# Antibody contacts on a DUF6876 domain-containing protein

A helical tryptophan stands out in this site on the DUF6876 domain-containing protein of Arsenicibacter rosenii, where an antibody Fv meets both helices and loops. All structures and binding outcomes here are computer predictions, not measurements.

Target sequence: MTPAEKADHLTKELRRFTGTVTWFRHILFPKYLYTEGVRFLAEEAEAYWLIEMIFAFQTKPVIRNAGYFQAWDLIVHDNKTATLTCENGNCDLVFTHHLTFTDFPLPKVKMFFIHDTLLLTSEY

Starting Fv: VH: QVQLVQSGAEVKKPGSSVKVSCKASGGSLEASIISWVRQAPGQGLEWMGGIMPILDTTNYAQKFQGRVTITADESTSTAYMELSSLRSEDTAVYYCARASHFSTKDSPNDFLAIDIWGQGTTVTVSS VL: QSALTQPASVSASPGQSITISCTGTSSDVGDYDSVSWYQQHPGKAPKLLIFDNSYRPSGVSHRFSGSKSGNTASLTISGLQAEDEADYYCSSLLVGFTFVFGTGTKVTVL

A model of the two together, with the target as the first chain:
């Protein structure tokens, strides 16, 4: 399967997650939960690091002060660098982080962090 | 898929230091948990310490406190372990290893276990 | 000093079952919630067999099973085969990302 075919397949599979009945707890960040869709993404894209980054960044004052709703957007650039951003509930950009390398298989993904729970936008 | 490639074998004199590198390929070190584990000839596995770079946090086994320093350089995706004041008892194979996440459909809990290991670096301390 | 104690060696004939124990030696080790098991053949890095006391990663034979009761975790190898001859280690995740390894058990297939 080519990288483009894998990306197309993963994109189609992610759309199946429109809600969750099971919530998962991260062992290092037990205050936080994530959904079935987020776990599928993390497993299929080898991207538990993305969940961990978002949860670790909750210790930053600018993130803590963003309120109960955060929009997290990962954009992967052609040179295999990436930009991870956080917007608050008013669409204000409050945080930007640059990754020097990633092999994340999608050109972008967006997730919500709502009341200490990480979910796919399709699950909202 | 992350692979861990370590620096080559070293021969050192007592009292000196060694610094072993561990380069991650196919992934990022920032959110990784990298452990260092050694194994003396004919002996068991011994956890020395670990680092989670995104939290800027290191933990060391009590036995190695004051002699071991673990660092990471995210720009090169490389972790380092430096062991000082070497003695002959420090002769061992030194592994870097990454914890992986494991979960099951039947459990709401996420779990971490060391799963991805470097090839090992032999350090020999002799006069 | 946190330590997990294992028997030094265990042996059995092909087709038999063996059980390797892993016991905490202090009250803080007695608080370990989650035990992992590793297999190591000579000259190789360890391989993960069991995580979180009883779960097998994908690709690990169902002949390996794990359990925990009180301060003692157990690894059982059923239907023992020649390739099961190796060293076996338990490990526990302590607070944060601190790991500890057991003393190791040499398994011999007679």
């Amino acid at each position: 399967m080519t990288p483009a075919e894998k990306a197309d397949h993963l994109t189609k599979e992610l759309r199946r997650f429109t809600g969750t009945v099971t919530w998962f707890r991260h062992i290092l960040f037990p205050k936080y939960l994530y959904t079935e869709g987020v776990r599928f993404l993390a497993e299929e894209a080898e991207a538990y690091w993305l969940i961990e980054m978002i949860f670790a960044f909750q210790t930053k004052p600018v993130i803590r002060n963003a309120g109960y709703f955060q929009a997290w957007d990962l954009i992967v650039h052609d040179n295999k660098t990436a930009t991870l951003t956080c917007e608050n509930g008013n669409c204000d950009l409050v945080f930007t982080h640059h990754l020097t390398f990633t092999d994340f298989p999608l050109p972008k993904v967006k997730m919500f962090f709502i009341h200490d729970t990480l979910l796919l936008t399709s699950e909202y | 898929q992350v692979q861990l490639v370590q620096s080559g074998a070293e021969v050192k004199k007592p009292g000196s230091s060694v610094k072993v590198s561990c380069k991650a390929s196919g992934g990022s070190l920032e959110a990784s948990i990298i452990s260092w584990v050694r194994q003396a000839p004919g002996q068991g596995l011994e956890w020395m310490g670990g680092i989670m770079p995104i939290l800027d946090t290191t933990n060391y086994a009590q036995k190695f406190q004051g002699r071991v320093t673990i660092t990471a350089d995210e720009s090169t995706s490389t972790a380092y372990m430096e062991l000082s004041s070497l003695r002959s008892e420090d002769t061992a194979v030194y592994y870097c290893a990454r914890a992986s996440h494991f979960s099951t459909k039947d459990s709401p809990n996420d779990f971490l276990a060391i799963d991805i290991w470097g090839q090992g670096t032999t350090v020999t301390v002799s006069s | 000093q946190s330590a997990l104690t294992q028997p030094a060696s265990v042996s059995a004939s092909p087709g038999q079952s063996i059980t390797i124990s892993c016991t905490g030696t202090s009250s803080d080790v007695g608080d370990y919630d989650s035990v992992s098991w590793y297999q190591q053949h000579p000259g190789k890095a360890p391989k993960l067999l069991i995580f979180d006391n009883s779960y097998r990663p994908s690709g690990v034979s169902h002949r390996f099973s794990g359990s925990k009761s009180g301060n003692t975790a157990s690894l059982t190898i059923s239907g023992l085969q020649a390739e099961d001859e190796a060293d076996y280690y338990c490990s526990s995740l302590l607070v944060g990302f601190t790991f500890v390894f057991g003393t190791g058990t040499k398994v011999t297939v007679l």

HC and LC mark the antibody's heavy and light chains, each numbered sequentially. Initially, CDR-H1 and CDR-H2 cover target Trp49, Met53, Ala56 and Phe57, while CDR-H3 follows the target loop from Arg25 to Leu28 and reaches helical Arg39, Glu43 and Tyr48.

## CDR-H3 around target Tyr48

The first candidate, HC His101Thr, ranks far higher than the starting design. Histidine hydrogen-bonds to target His26 and lies against Tyr48; threonine does both and adds a hydrogen bond to target Glu52. Nearby, HC Asp110 gains a salt bridge to target Arg39 and contact with Tyr48, while HC Ser103 loses its bond to that arginine. The smaller side chain probably lets the loop settle more closely. This candidate becomes the parent sequence.

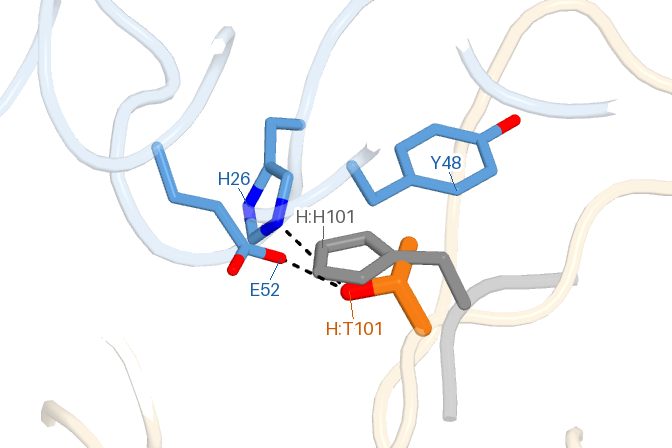
HC His101Thr, with the old side chain in gray, the new one in orange, and target His26, Tyr48 and Glu52 in blue. Only one of the repeated predictions is pictured each time, with dashes for its possible hydrogen bonds; some don't hold up in repeat predictions, and the text doesn't count them.

HC Asp110Phe ranks far lower than the parent sequence. Besides its salt bridge, the aspartate hydrogen-bonds to target Tyr34 and pairs backbones with target Arg25. With phenylalanine, the antibody cannot be placed reliably, suggesting that the ring is too bulky for this polar niche.

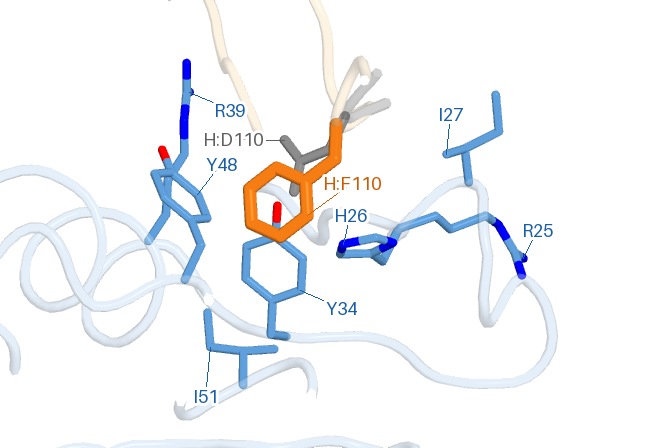
HC Asp110Phe among target Arg25, Tyr34, Arg39 and Tyr48.

## The helical face and the rim

With HC Ser28Thr in CDR-H1, the ranking is essentially unchanged. Serine grazes target Phe101, whereas threonine, with its extra methyl group, rests on target Trp49. The new contact brings no evident benefit, and serine stays.

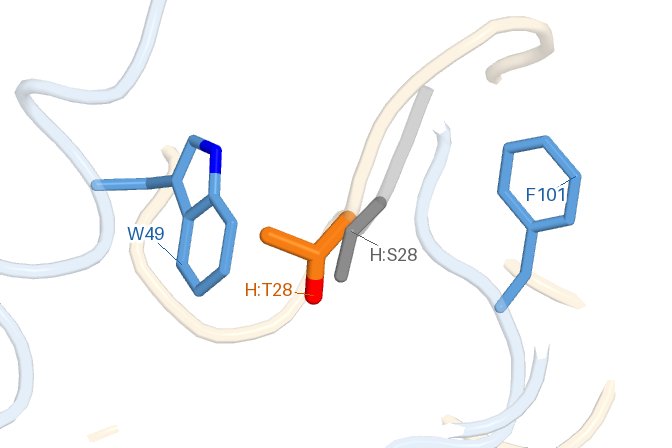
HC Ser28Thr beside target Trp49 and Phe101.

LC Phe97Ser, in CDR-L3, ranks lower. Either side chain only brushes target Leu28. Elsewhere, HC Ser28 gains contact with target Trp49 and HC Ala31 with target Glu52 and Met53, while HC Asp110 stops resting on target Tyr48. The ring may help support neighboring loops, but its own target contact does not explain the drop.

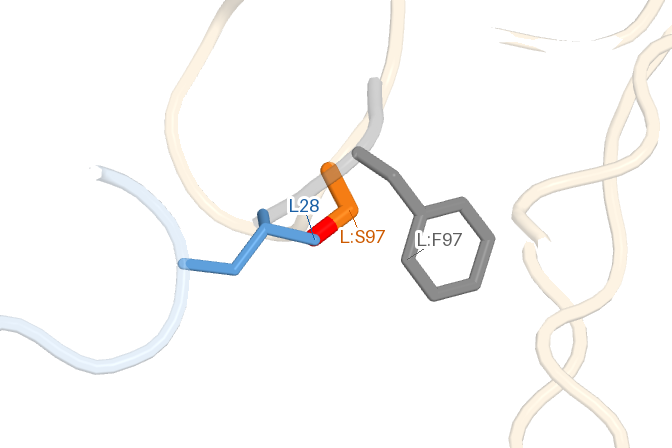
LC Phe97Ser next to target Leu28.

The candidate carrying HC Ser28Asp ranks below the parent sequence. Where serine skims target Phe101, aspartate also skims target Met53 and Leu99. Since neutral threonine is tolerated, the likely cost is a charge placed beside nonpolar side chains.

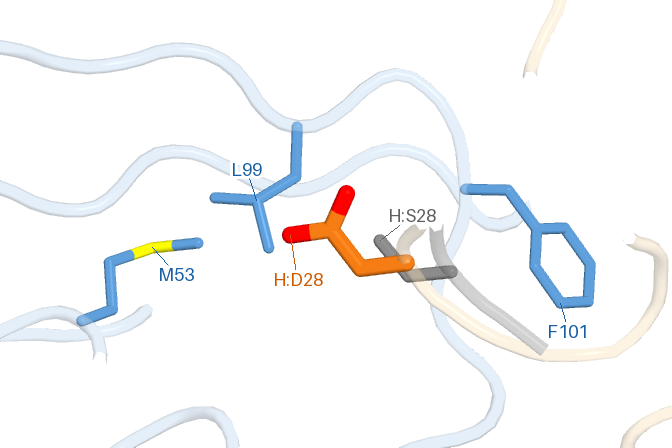
HC Ser28Asp with target Met53, Leu99 and Phe101.

Together, HC Gly26Val in CDR-H1 and HC Ile54Lys in CDR-H2 rank far lower. In the parent sequence, the glycine lightly touches target Phe101 and Asp103, and the isoleucine sits on target Met53, Ala56 and Phe57. The candidate yields no dependable complex. Lysine seems ill suited to that hydrophobic patch, but valine could also strain a backbone shaped around glycine, and neither is tested alone.

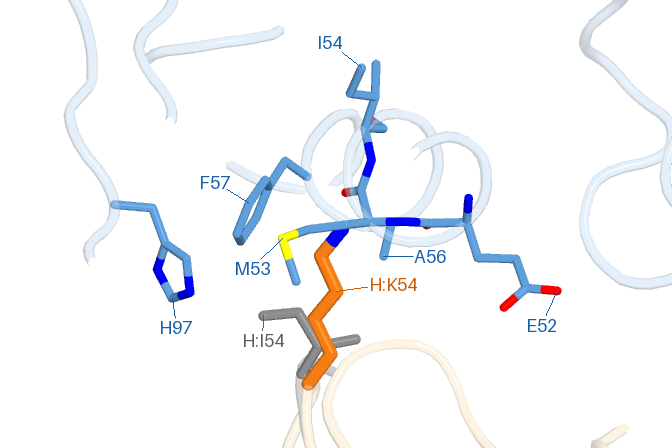
HC Ile54Lys, overlaid on the parent's pose, near target Met53, Ala56 and Phe57.

Pairing HC Ala31Asp in CDR-H1 with HC Ser103Asn in CDR-H3 sends the ranking far lower. The alanine lies against target Trp49 and the serine hydrogen-bonds to target Glu43 and Tyr48; where their replacements sit is uncertain. A charge against the tryptophan, a longer side chain disturbing those bonds, or both could be responsible.

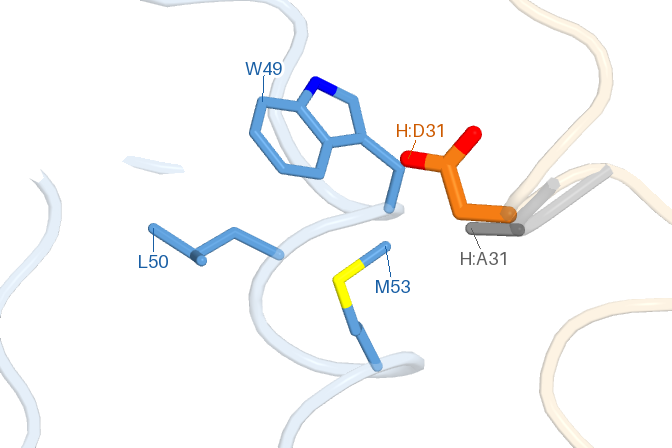
HC Ala31Asp, overlaid on the parent's pose, near target Trp49, Leu50 and Met53.

## The target's Arg25 loop, Arg39 and the periphery

HC Asn109Glu in CDR-H3 ranks higher and joins the parent sequence. Asparagine makes only glancing contact with target Arg25 and Arg39, while the longer glutamate lies against target Ile27. That packing may account for the gain. A negative charge could also suit the nearby arginines, although it forms no modelled salt bridge.

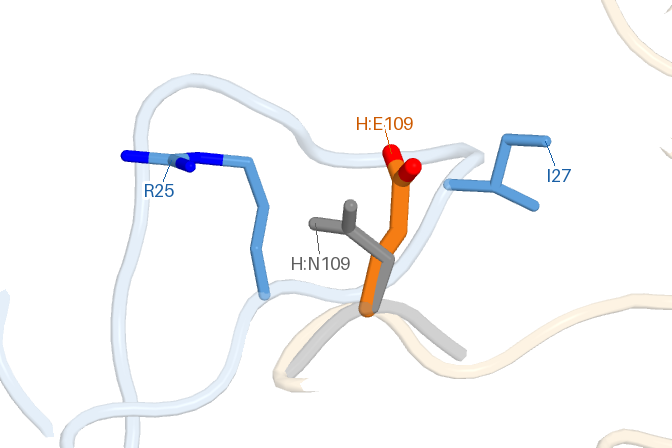
HC Asn109Glu beside target Arg25 and Ile27.

A candidate combining HC Thr104Val in CDR-H3 with LC Val29Ile in CDR-L1 ranks about level with the new parent sequence. HC position 104 bonds to target Arg39 through its backbone, which valine does just as threonine did. LC position 29 has no lasting target contact in either form. The pair is not kept.

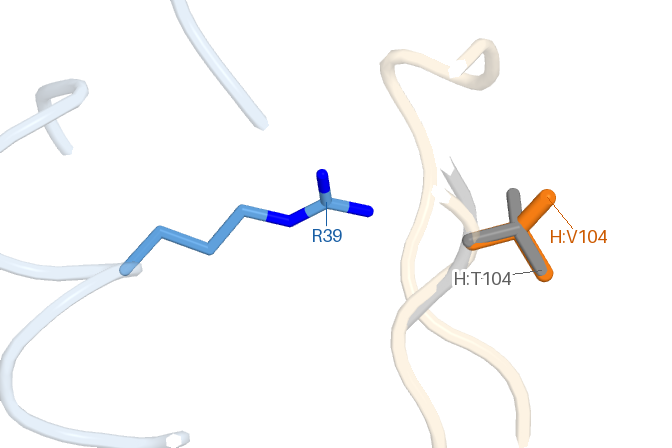
HC Thr104Val next to target Arg39.

The ranking also holds steady with HC Gly27Leu in CDR-H1 plus HC Pro108Gln in CDR-H3. Leucine, like glycine, scarcely reaches target Phe101. Glutamine keeps proline's backbone pairing with target Arg25, spreads over target Thr22 and Phe24, and hydrogen-bonds to the backbone of target Trp23. HC Ala31 and Asp110 also pick up target Met53 and His26, respectively. A broader footprint thus need not improve predicted binding, and the parent sequence stands.

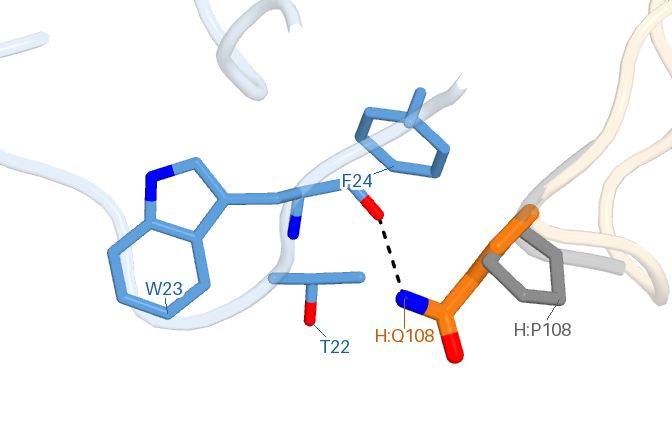
HC Pro108Gln with target Thr22, Trp23 and Phe24.

HC Glu30Arg in CDR-H1, combined with HC Thr104Asp, ranks far lower. Glutamate touches and hydrogen-bonds to His97 on a target strand; arginine gives this up and leans on target Met53. The aspartate keeps the backbone bond to target Arg39. Losing the histidine contact is a plausible cause, but both changes alter charge and their effects cannot be separated.

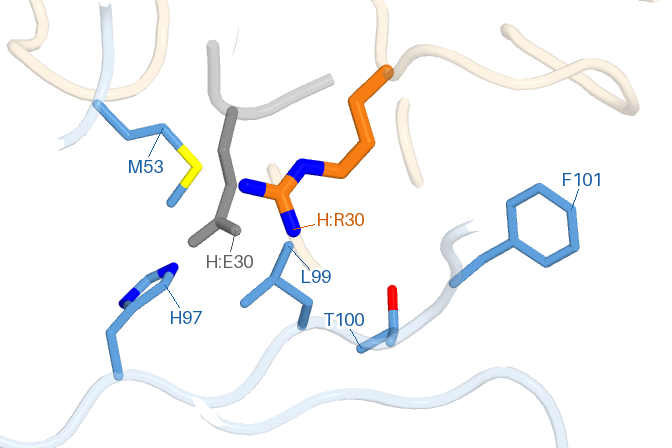
HC Glu30Arg, with the parent overlaid on the candidate's pose, near target Met53, His97 and Leu99.

## CDR-H3 between target Ile27 and Tyr34

HC Asp110Ser ranks about the same as the parent sequence and is not adopted. By now the aspartate pairs backbones with target Arg25 and Ile27, hydrogen-bonds to Tyr34 and Tyr48, and forms the salt bridge to Arg39. Serine bonds only to the backbones of target Arg25 and Ile27. Target Arg39 loses a bond to the backbone of HC Ser107 but gains one to HC Ser103, which may compensate. The salt bridge appears dispensable here.

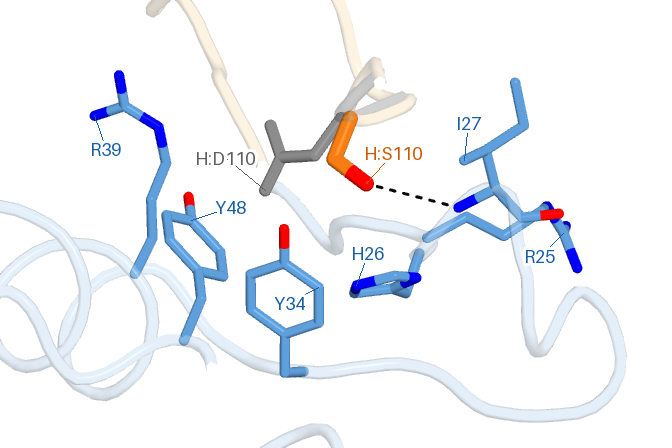
HC Asp110Ser among target Arg25, Ile27, Tyr34, Arg39 and Tyr48.

Combining HC Thr104Val with HC Leu112Val gives a higher-ranking candidate, and both changes are carried forward. HC position 104 retains its backbone bond to target Arg39, and HC position 112 still sits against target Ile27 and Leu28, so the contacts leave the gain unexplained. The earlier neutral pair containing HC Thr104Val hints that the shorter side chain at 112 matters, though no candidate isolates it.

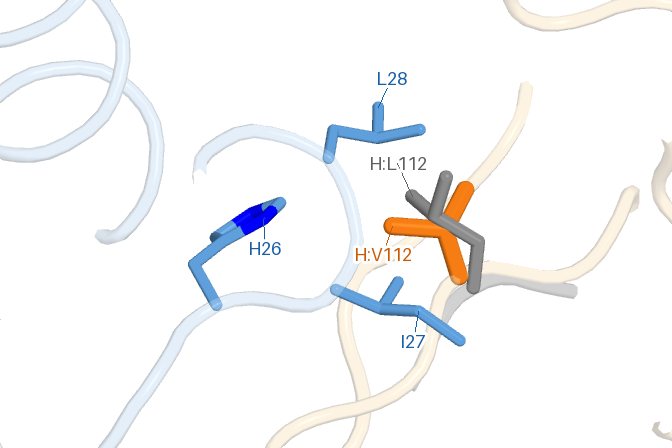
HC Leu112Val beside target His26, Ile27 and Leu28.

Against this parent sequence, HC Asp110Asn ranks lower. Asparagine still bonds to target Arg25, Ile27 and Tyr34 and now touches His26, but lacks aspartate's links to Arg39 and Tyr48. HC Ser103 gains a bond to target Tyr48, while HC Thr101 loses its hold on target His26 and HC Phe111 comes off target Ile27. Because serine is tolerated, albeit in an earlier parent, these neighboring losses may matter more than the missing charge.

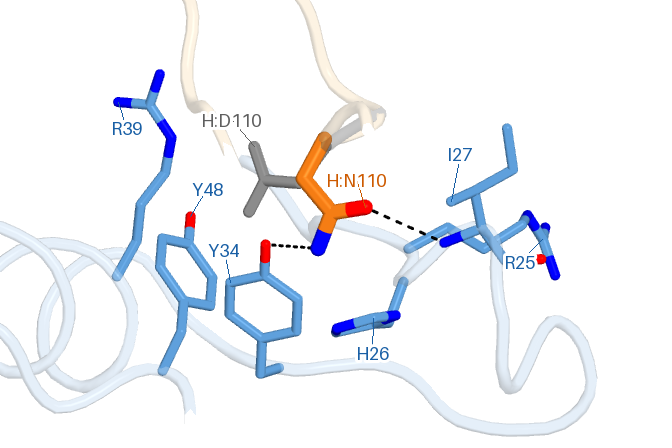
HC Asp110Asn among target His26, Ile27, Tyr34, Arg39 and Tyr48.

With HC Asp110Tyr, the candidate ranks far lower. Aspartate's network with the target's loop, tyrosines and Arg39 gives way to an uncertain placement of the antibody. As with phenylalanine, the ring probably does not fit, and a hydroxyl group does not rescue it.

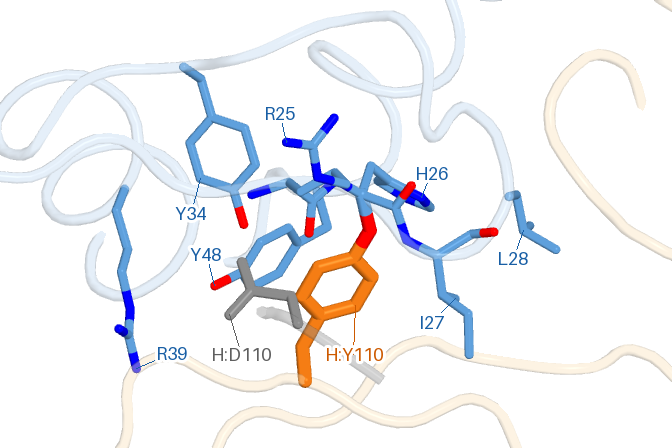
HC Asp110Tyr among target Arg25, Ile27, Leu28, Tyr34, Arg39 and Tyr48.

## The whole interface

The best design carries HC His101Thr, Thr104Val, Asn109Glu and Leu112Val, all in CDR-H3. It ranks far higher than the start, and its interface is predicted with confidence.

Final Fv: VH: QVQLVQSGAEVKKPGSSVKVSCKASGGSLEASIISWVRQAPGQGLEWMGGIMPILDTTNYAQKFQGRVTITADESTSTAYMELSSLRSEDTAVYYCARASTFSVKDSPEDFVAIDIWGQGTTVTVSS VL: QSALTQPASVSASPGQSITISCTGTSSDVGDYDSVSWYQQHPGKAPKLLIFDNSYRPSGVSHRFSGSKSGNTASLTISGLQAEDEADYYCSSLLVGFTFVFGTGTKVTVL

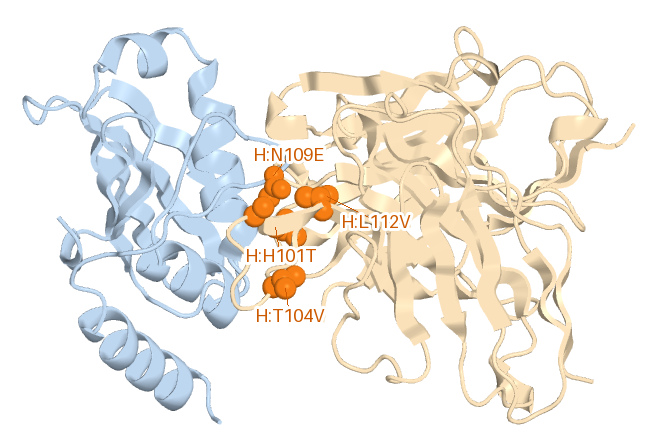
The final complex, with the target in pale blue, the antibody in pale orange and the changed side chains as orange spheres.

The predictions favor a CDR-H3 that pairs backbones with target Arg25 and Ile27 and keeps its key side chains compact: threonine at HC 101 for target His26 and Glu52, and aspartate or serine at HC 110. They also favor glutamate at HC 109 against target Ile27, and valines together at HC 104 and 112, the latter on target Ile27 and Leu28.

On the evidence of paired changes, it seems prudent to keep hydrophobic HC Ile54 and small HC Ala31 on the helical face, HC Glu30 bonded to target His97, and HC Ser103 bonded to target Glu43. The predictions argue against aromatic rings at HC 110 most strongly among single changes, and also against asparagine there, aspartate at HC 28 and serine in place of LC Phe97.